The target is a DUF7336 domain-containing protein from Kiloniella laminariae.

Target sequence: MRKVYILEHVQEFDEYREIVKTLGVFENEEKARKAIAKLKSMPEFTGSEDGFSISCTIVDNTGWLEGYGEG

Starting antibody Fv (each chain numbered sequentially, with H: for heavy, L: for light and no prefix for the target): VH: QVQLVETGGGLVQPGGSLRLSCEASEIEIRYLRMTWVRQAPGKGLEWVSLIYGSRRKYLSDSLKGRFTVSRDNSKNTMNLEMNSLRAGDTAVYYCARLFLHGRSFFDVWGQGTTVTVSS VL: AIQLTQSPSSLSASVGDRVTITCQATHDLRKYLNWYQQKPGKAPKLLIYDASRLDTGVPSRFSGSGFGTTFTFTISSLQPEDIATYFCHQGLSLIAIFGPGTKVEIK

A model of the two together, with the target as the first chain:
Amino acid sequence: MRKVYILEHVQEFDEYREIVKTLGVFENEEKARKAIAKLKSMPEFTGSEDGFSISCTIVDNTGWLEGYGEG
Amino acid sequence: QVQLVETGGGLVQPGGSLRLSCEASEIEIRYLRMTWVRQAPGKGLEWVSLIYGSRRKYLSDSLKGRFTVSRDNSKNTMNLEMNSLRAGDTAVYYCARLFLHGRSFFDVWGQGTTVTVSS
Amino acid sequence: AIQLTQSPSSLSASVGDRVTITCQATHDLRKYLNWYQQKPGKAPKLLIYDASRLDTGVPSRFSGSGFGTTFTFTISSLQPEDIATYFCHQGLSLIAIFGPGTKVEIK
Repeated sequence: MRKVYILEHVQEFDEYREIVKTLGVFENEEKARKAIAKLKSMPEFTGSEDGFSISCTIVDNTGWLEGYGEG
Repeated sequence: QVQLVETGGGLVQPGGSLRLSCEASEIEIRYLRMTWVRQAPGKGLEWVSLIYGSRRKYLSDSLKGRFTVSRDNSKNTMNLEMNSLRAGDTAVYYCARLFLHGRSFFDVWGQGTTVTVSS
Repeated sequence: AIQLTQSPSSLSASVGDRVTITCQATHDLRKYLNWYQQKPGKAPKLLIYDASRLDTGVPSRFSGSGFGTTFTFTISSLQPEDIATYFCHQGLSLIAIFGPGTKVEIK
């Protein structure tokens, strides 16, 4: 079972609304962190470093969260 | 490997306050979905709070007004401010990482810090 | 709100025995049910996710099955190091809901 790491940037407008940019998919956490180091200085992301998010998922697998919480 | 370490537990009188901290290693906590979970002696696990992003903070309904969750990026810590403590708050407090896109599980846990509320 | 129950609440078995634990949910979880092991004095550790998938490094004697509202966790041959409490956890949402736990001991 292979895990991959998804890098996103989330721009939050209020407690429930957001815009998500999918920035890349990485084979390990370290590569995702290195990508953040390059991206966080760009004008698009200056002042919004807290919007970067690293999560993992499983290759060749489907899934989704239900609407029980904010996400 | 990512590691989480909780500190700040101790013995406190009813009505007192404590501040717990969870420090992460090898990753910046600001990029993670972080959770507090507690376990009373001999009991199961109870969710306490979730923090992530620039302003996403969630607390268990029964603990709102007494507990506050926060993050200090300069120290790489997640914090739990506990006020008006009661005997029922006696527990081991764990921090954990929620780390899965499209589903939910906790892949990294700290070893816990013990809070004892007694007169 | 989703509620989880587990049975039995505790059990005692011999080394080599097959151990089975059941988790019941009030809502359809599809496959999104996880299992954690908590050894005495230690933090929980993820064993199984998505009902039946073993996390990396988990011994093959552990297994899980189920879909919907009923899920089963099995240890095919109990070992001394498996003394622990086992918890189910719903994986549908960001708010964590855990089962009450099943304590497993060696007689």

All structures and changes in binding described here are computational predictions, untested by measurement.

## Step 1: H:Phe105

What does tryptophan in place of H:Phe105 do in CDR-H3?

Result: Predicted binding is improved, and this design becomes the incumbent. The phenylalanine has no lasting contact with the target, while the larger indole just reaches Ile58. Elsewhere, H:Glu28 trades an unfavorable approach to Glu49 for a salt bridge with target Arg33, so part of the benefit may be indirect.

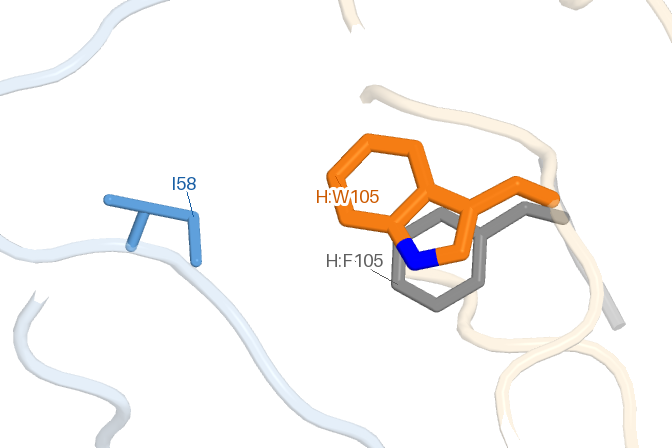
Tryptophan in place of H:Phe105 near Ile58, with the old side chain gray, the new one orange and the target blue. Throughout, dashed lines are the polar contacts of just the one model drawn; the text counts only contacts that most of the models share.

## Step 2: H:Phe99 and H:Leu100

How does the same loop fare with glutamine in place of H:Phe99 and tyrosine in place of H:Leu100?

Result: Predicted affinity is much higher, and both mutations are kept. Glutamine preserves the phenylalanine's contact with Cys56, hydrogen-bonds to its backbone and also rests against Ser55. Where leucine only grazes this strand, tyrosine lies against Ser55 and hydrogen-bonds to Glu8 and Ser53. Polar groups seem to suit these strands, though neither mutation can be credited separately.

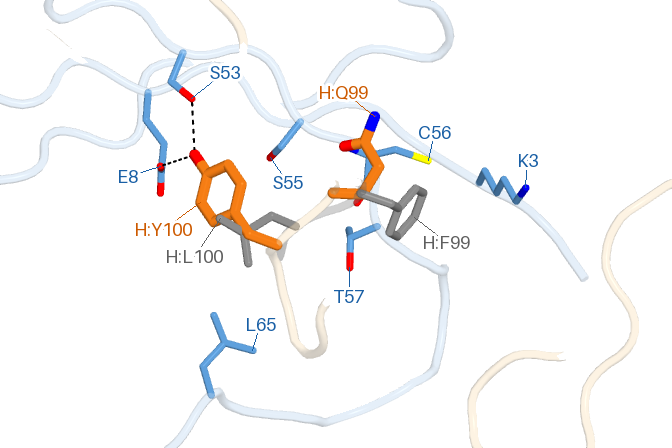
Glutamine in place of H:Phe99 and tyrosine in place of H:Leu100, with target Glu8, Ser53, Ser55 and Cys56.

## Step 3: L:Arg30 and L:Ser93

What about serine in place of L:Arg30 in CDR-L1, with aspartate in place of L:Ser93 in CDR-L3?

Result: The design is predicted to bind far worse, so the incumbent stands. L:Ser30 still meets Trp64 but cannot replace the arginine's salt bridge to Glu66. L:Asp93 loses the serine's faint contact with Leu65 through Gly67. Removing a positive charge and adding a negative one near Glu66 is a plausible cause.

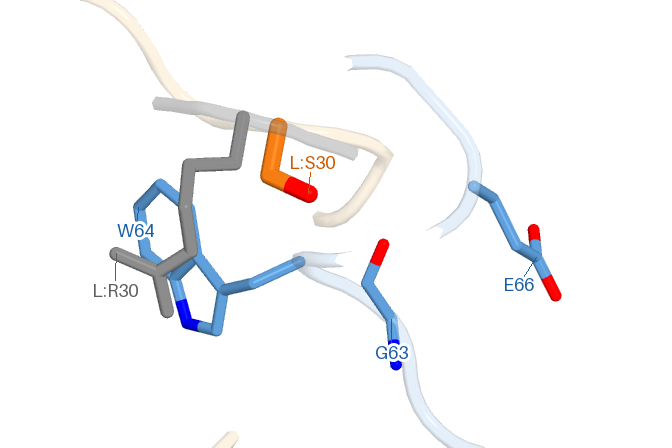
Serine in place of L:Arg30, with target Gly63, Trp64 and Glu66.

## Step 4: H:Ser54, L:Tyr49 and L:Arg53

What follows from alanine in place of H:Ser54, valine in place of L:Tyr49 and tyrosine in place of L:Arg53?

Result: This is expected to be a stronger binder, and all three mutations carry forward. In CDR-L2, an arginine that only brushes Met1 gives way to a ring lying against Met1, Ile58 and Asn61. Framework L:Val49 maintains contact with Met1 and Ile58, while H:Ala54 in CDR-H2 keeps the backbone hydrogen bond to Glu12 but loses the hydroxyl's. H:Tyr100 also shifts from its strand partners to Leu65 and Gly67. The added packing may outweigh the lost bonds.

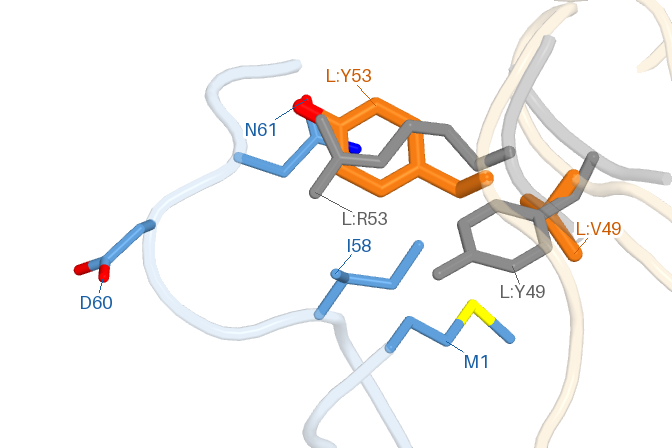
Valine in place of L:Tyr49 and tyrosine in place of L:Arg53, with target Met1, Ile58 and Asn61.

## Step 5: H:Glu28, L:Arg30 and L:Leu92

How do serine in place of H:Glu28, serine in place of L:Arg30 and valine in place of L:Leu92 combine?

Result: Predicted binding is reduced, and none is kept. The serines give up salt bridges to target Arg33 and Glu66, respectively. In CDR-L3, valine contacts Leu65 but lacks the leucine's packing and backbone hydrogen bond with Glu66. Lost charge pairing probably contributes.

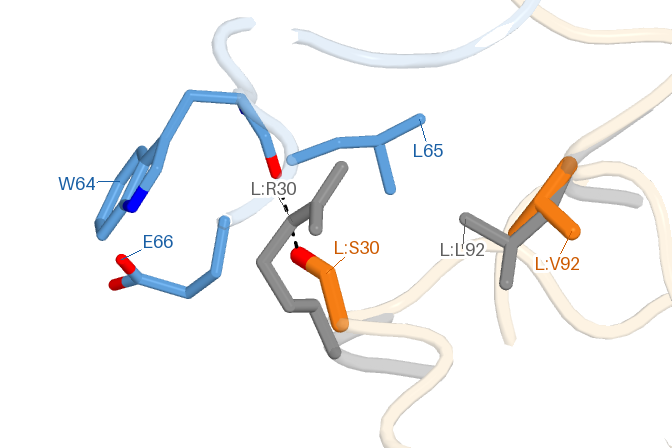
Valine in place of L:Leu92 and serine in place of L:Arg30, with target Trp64, Leu65 and Glu66.

## Step 6: L:Asp55

What does glutamate in place of L:Asp55 do in CDR-L2?

Result: Predicted binding is essentially unchanged, and aspartate stays. The longer acid keeps the salt bridge to Lys3 but no longer rests on Met1, suggesting that charge matters more than length here.

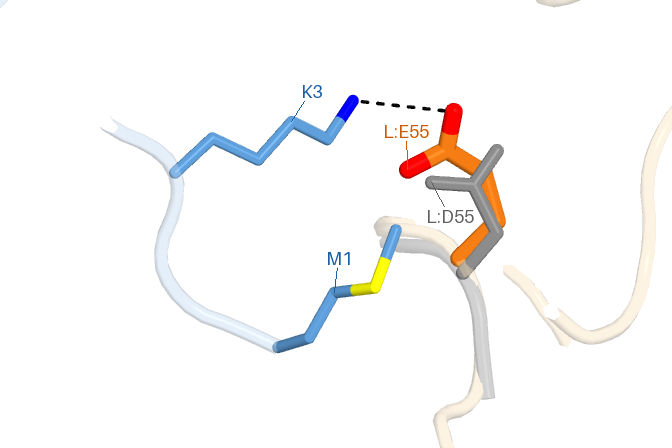
Glutamate in place of L:Asp55, with target Met1 and Lys3.

## Step 7: L:Tyr32

What happens with glycine in place of L:Tyr32 in CDR-L1?

Result: Predicted affinity is about the same, so the incumbent remains. The tyrosine's contact with Gly63 and hydrogen bond to the Trp64 backbone disappear, and H:Arg103 loses interactions with Thr57, Ile58 and Asn61. The contacts do not explain why this costs so little.

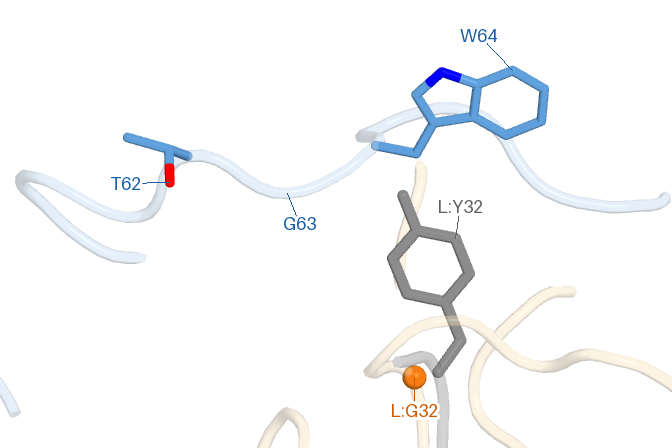
Glycine in place of L:Tyr32, with target Thr62, Gly63 and Trp64.

## Step 8: L:Tyr53 and L:Asp55

How does CDR-L2 respond to arginine in place of L:Tyr53 and glutamate in place of L:Asp55?

Result: The pair is predicted to weaken binding and is dropped. Arginine reaches Met1 and Asn61 but misses Ile58, while glutamate still pairs with Lys3. Since the glutamate alone is neutral in step 6, losing the tyrosine is the likely cause. An aromatic ring presumably suits hydrophobic Ile58 better than a charged group does.

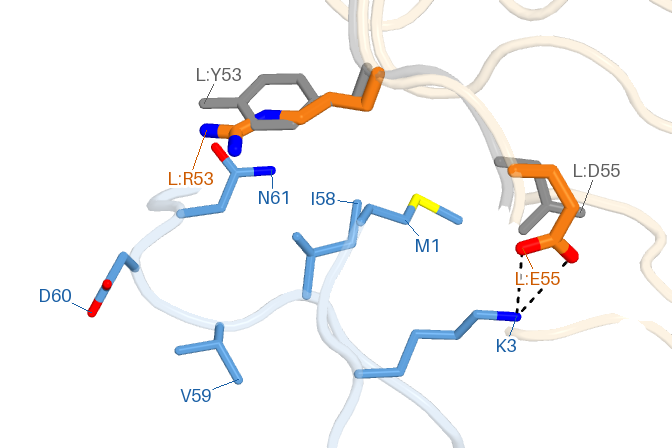
Arginine in place of L:Tyr53 and glutamate in place of L:Asp55, with target Met1, Lys3, Ile58 and Asn61.

## Step 9: H:Arg33

What is the effect of histidine in place of H:Arg33 in CDR-H1?

Result: Predicted affinity is lower, and arginine stays. Its hydrogen bond to Ser53 becomes a glancing contact, perhaps because histidine is too short. H:Glu28 also loses its salt bridge to target Arg33 and approaches the like-charged Glu49.

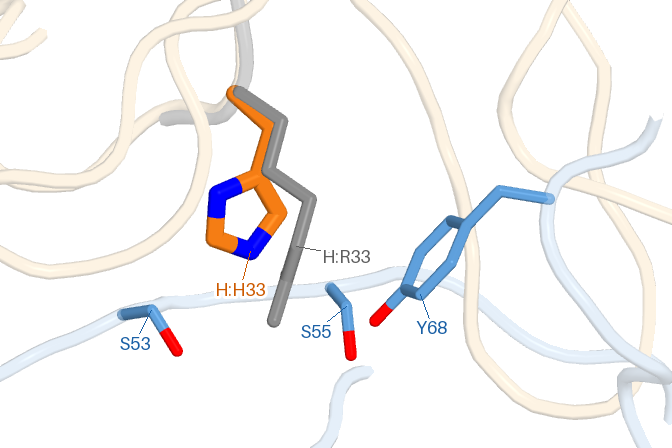
Histidine in place of H:Arg33, with target Ser53, Ser55 and Tyr68.

## Step 10: H:Tyr58

What about glutamate in place of H:Tyr58 in CDR-H2?

Result: The design is predicted to bind about as well as the incumbent, which is retained. Neither side chain engages the target steadily, which probably explains the tolerance for a new charge.

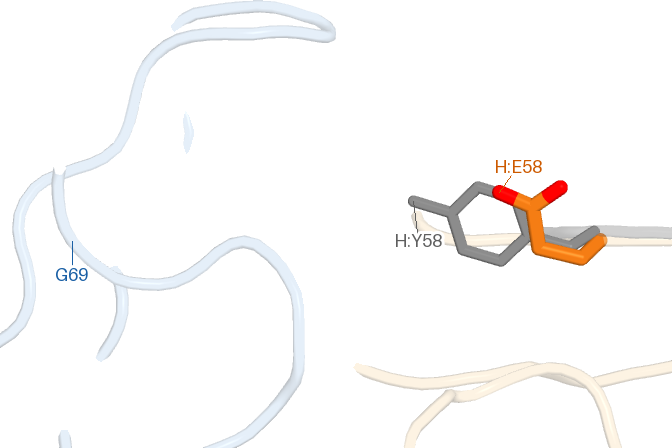
Glutamate in place of H:Tyr58, with target Gly69.

## Step 11: H:Arg30, H:His101 and L:Arg30

What comes of glycine in place of H:Arg30, arginine in place of H:His101 and tyrosine in place of L:Arg30?

Result: This is expected to be a much weaker binder, and the incumbent holds. H:Gly30 forfeits CDR-H1's salt bridges to Glu49 and Asp50, and L:Tyr30 loses both the Glu66 bridge and the Trp64 packing. In CDR-H3, H:Arg101 stays on Ile6 and gains Leu65 contacts and a salt bridge to Glu8, but leaves Thr57. Neighboring H:Gly102 loses its backbone bond to Trp64. Together, the losses appear to outweigh the gains.

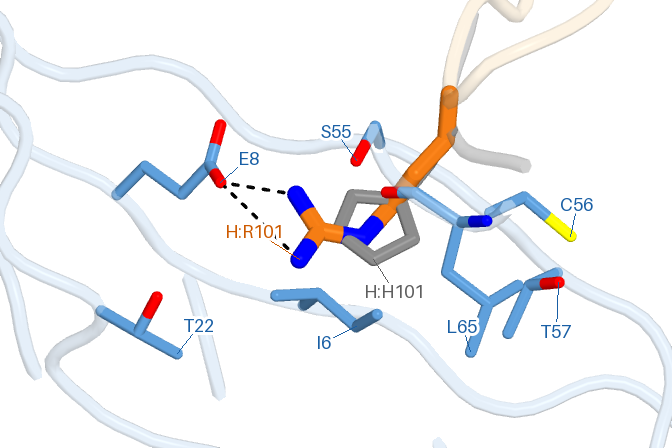
Arginine in place of H:His101, with target Ile6, Glu8, Thr57 and Leu65.

## Step 12: L:Tyr32 again

What happens with histidine in place of L:Tyr32?

Result: The mutation is predicted to strengthen binding and joins the incumbent. Histidine only skims Thr62, Gly63 and Trp64, without the tyrosine's packing or hydrogen bond, so local contacts do not explain the gain. The effect may be indirect: H:Tyr100 returns to Glu8, Ser53 and Ser55, although H:Arg33 loses its own bond to Ser53.

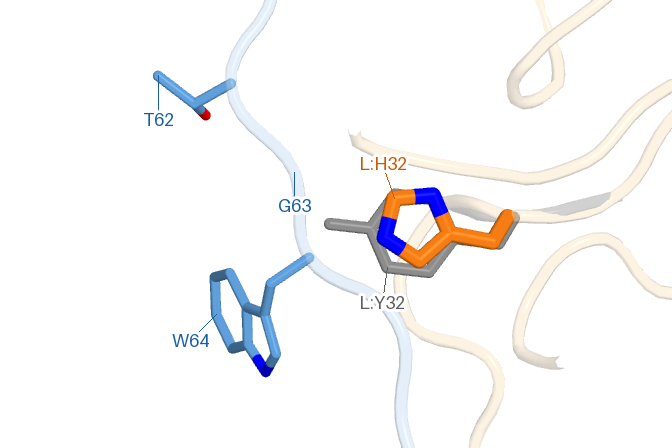
Histidine in place of L:Tyr32, with target Thr62, Gly63 and Trp64.

## Step 13: H:Tyr58 again

How does threonine in place of H:Tyr58 fare?

Result: Predicted binding hardly moves, and tyrosine stays. The smaller threonine loses only a marginal contact with Gly71. As with glutamate, the position appears to contribute little.

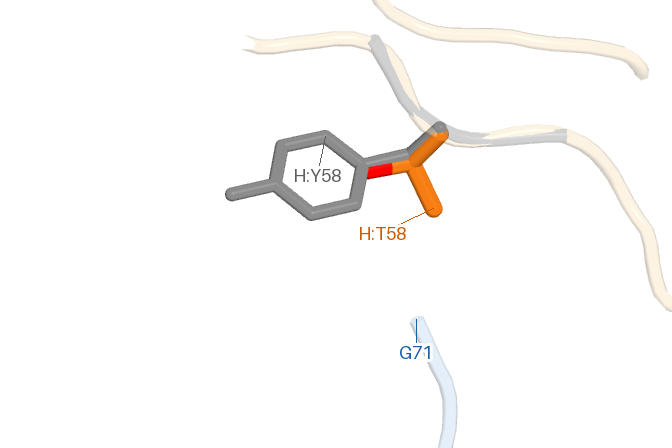
Threonine in place of H:Tyr58, with target Gly71.

## Step 14: H:Ile27, H:Arg30 and H:Gln99

What do glutamate in place of H:Ile27, isoleucine in place of H:Arg30 and histidine in place of H:Gln99 do together?

Result: The design is predicted to bind worse and is set aside. H:Glu27 replaces packing against target Arg33 with a salt bridge, but sits near the like-charged Glu29. H:Ile30 touches Glu49 and Asp50 without pairing with their charges, and framework H:Arg71 and H:Asn73 also release Asp50. H:His99 keeps the Cys56 backbone bond but loses Ser55. A poorer match to the target's acidic residues is a likely explanation.

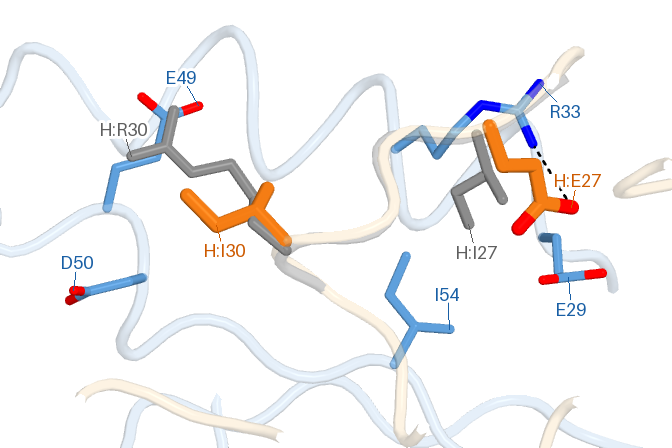
Isoleucine in place of H:Arg30 and glutamate in place of H:Ile27, with target Glu29, Arg33, Glu49 and Asp50.

## Step 15: L:Ile95

What does valine in place of L:Ile95 do in CDR-L3?

Result: Predicted affinity is roughly unchanged, so isoleucine stays. Valine keeps the contact with Gly69 and adds Glu70. These similar branched side chains seem interchangeable here.

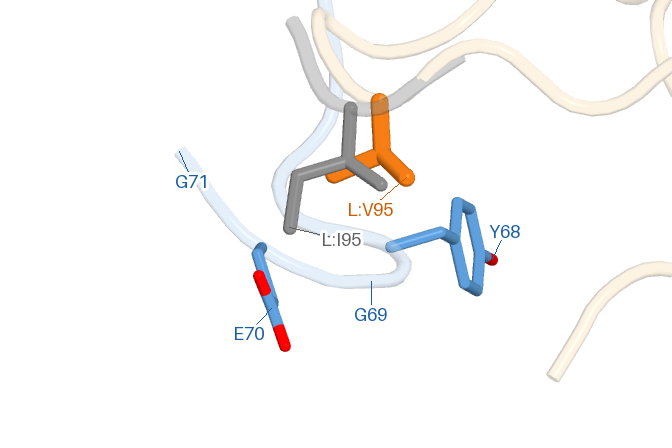
Valine in place of L:Ile95, with target Tyr68, Gly69, Glu70 and Gly71.

## What the predictions favor

The best design is the incumbent from step 12, predicted to bind far better than the start. It carries H:Ala54, H:Gln99, H:Tyr100, H:Trp105, L:His32, L:Val49 and L:Tyr53.

Final sequence: VH: QVQLVETGGGLVQPGGSLRLSCEASEIEIRYLRMTWVRQAPGKGLEWVSLIYGARRKYLSDSLKGRFTVSRDNSKNTMNLEMNSLRAGDTAVYYCARLQYHGRSWFDVWGQGTTVTVSS VL: AIQLTQSPSSLSASVGDRVTITCQATHDLRKHLNWYQQKPGKAPKLLIVDASYLDTGVPSRFSGSGFGTTFTFTISSLQPEDIATYFCHQGLSLIAIFGPGTKVEIK

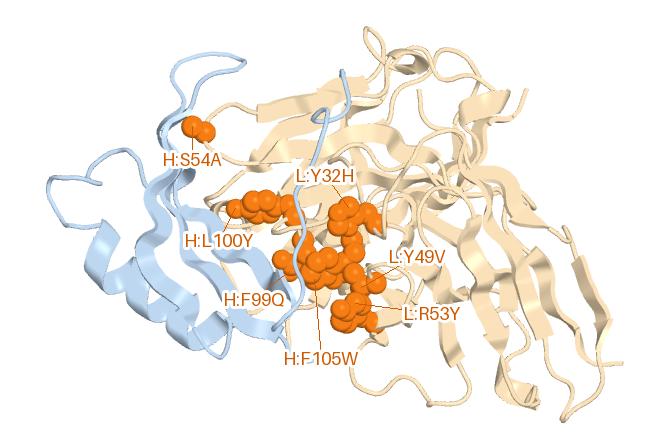
The whole final complex, with the target pale blue, the binder pale orange and side chains that differ from the start as orange spheres.

Along the target strand from Ser53 to Ile58, the predictions favor a CDR-H3 that combines packing with hydrogen bonds: H:Gln99 and H:Tyr100 as a pair, supported by bulky H:Trp105. They also favor aromatic L:Tyr53 against Met1 and Ile58, and L:His32, for less clear reasons.

Around this center, the models favor complementary charges: H:Arg30 at Glu49 and Asp50, L:Arg30 at Glu66, H:Glu28 at target Arg33, and either L:Asp55 or L:Glu55 at Lys3. H:Tyr58 and L:Ile95 tolerate the replacements tried.

Every design lacking H:Arg30 or L:Arg30 has lower predicted affinity, though each also carries other mutations. The predictions therefore argue against removing those arginines, as well as against shortening H:Arg33 to histidine or, more tentatively, placing new acids beside the target's own.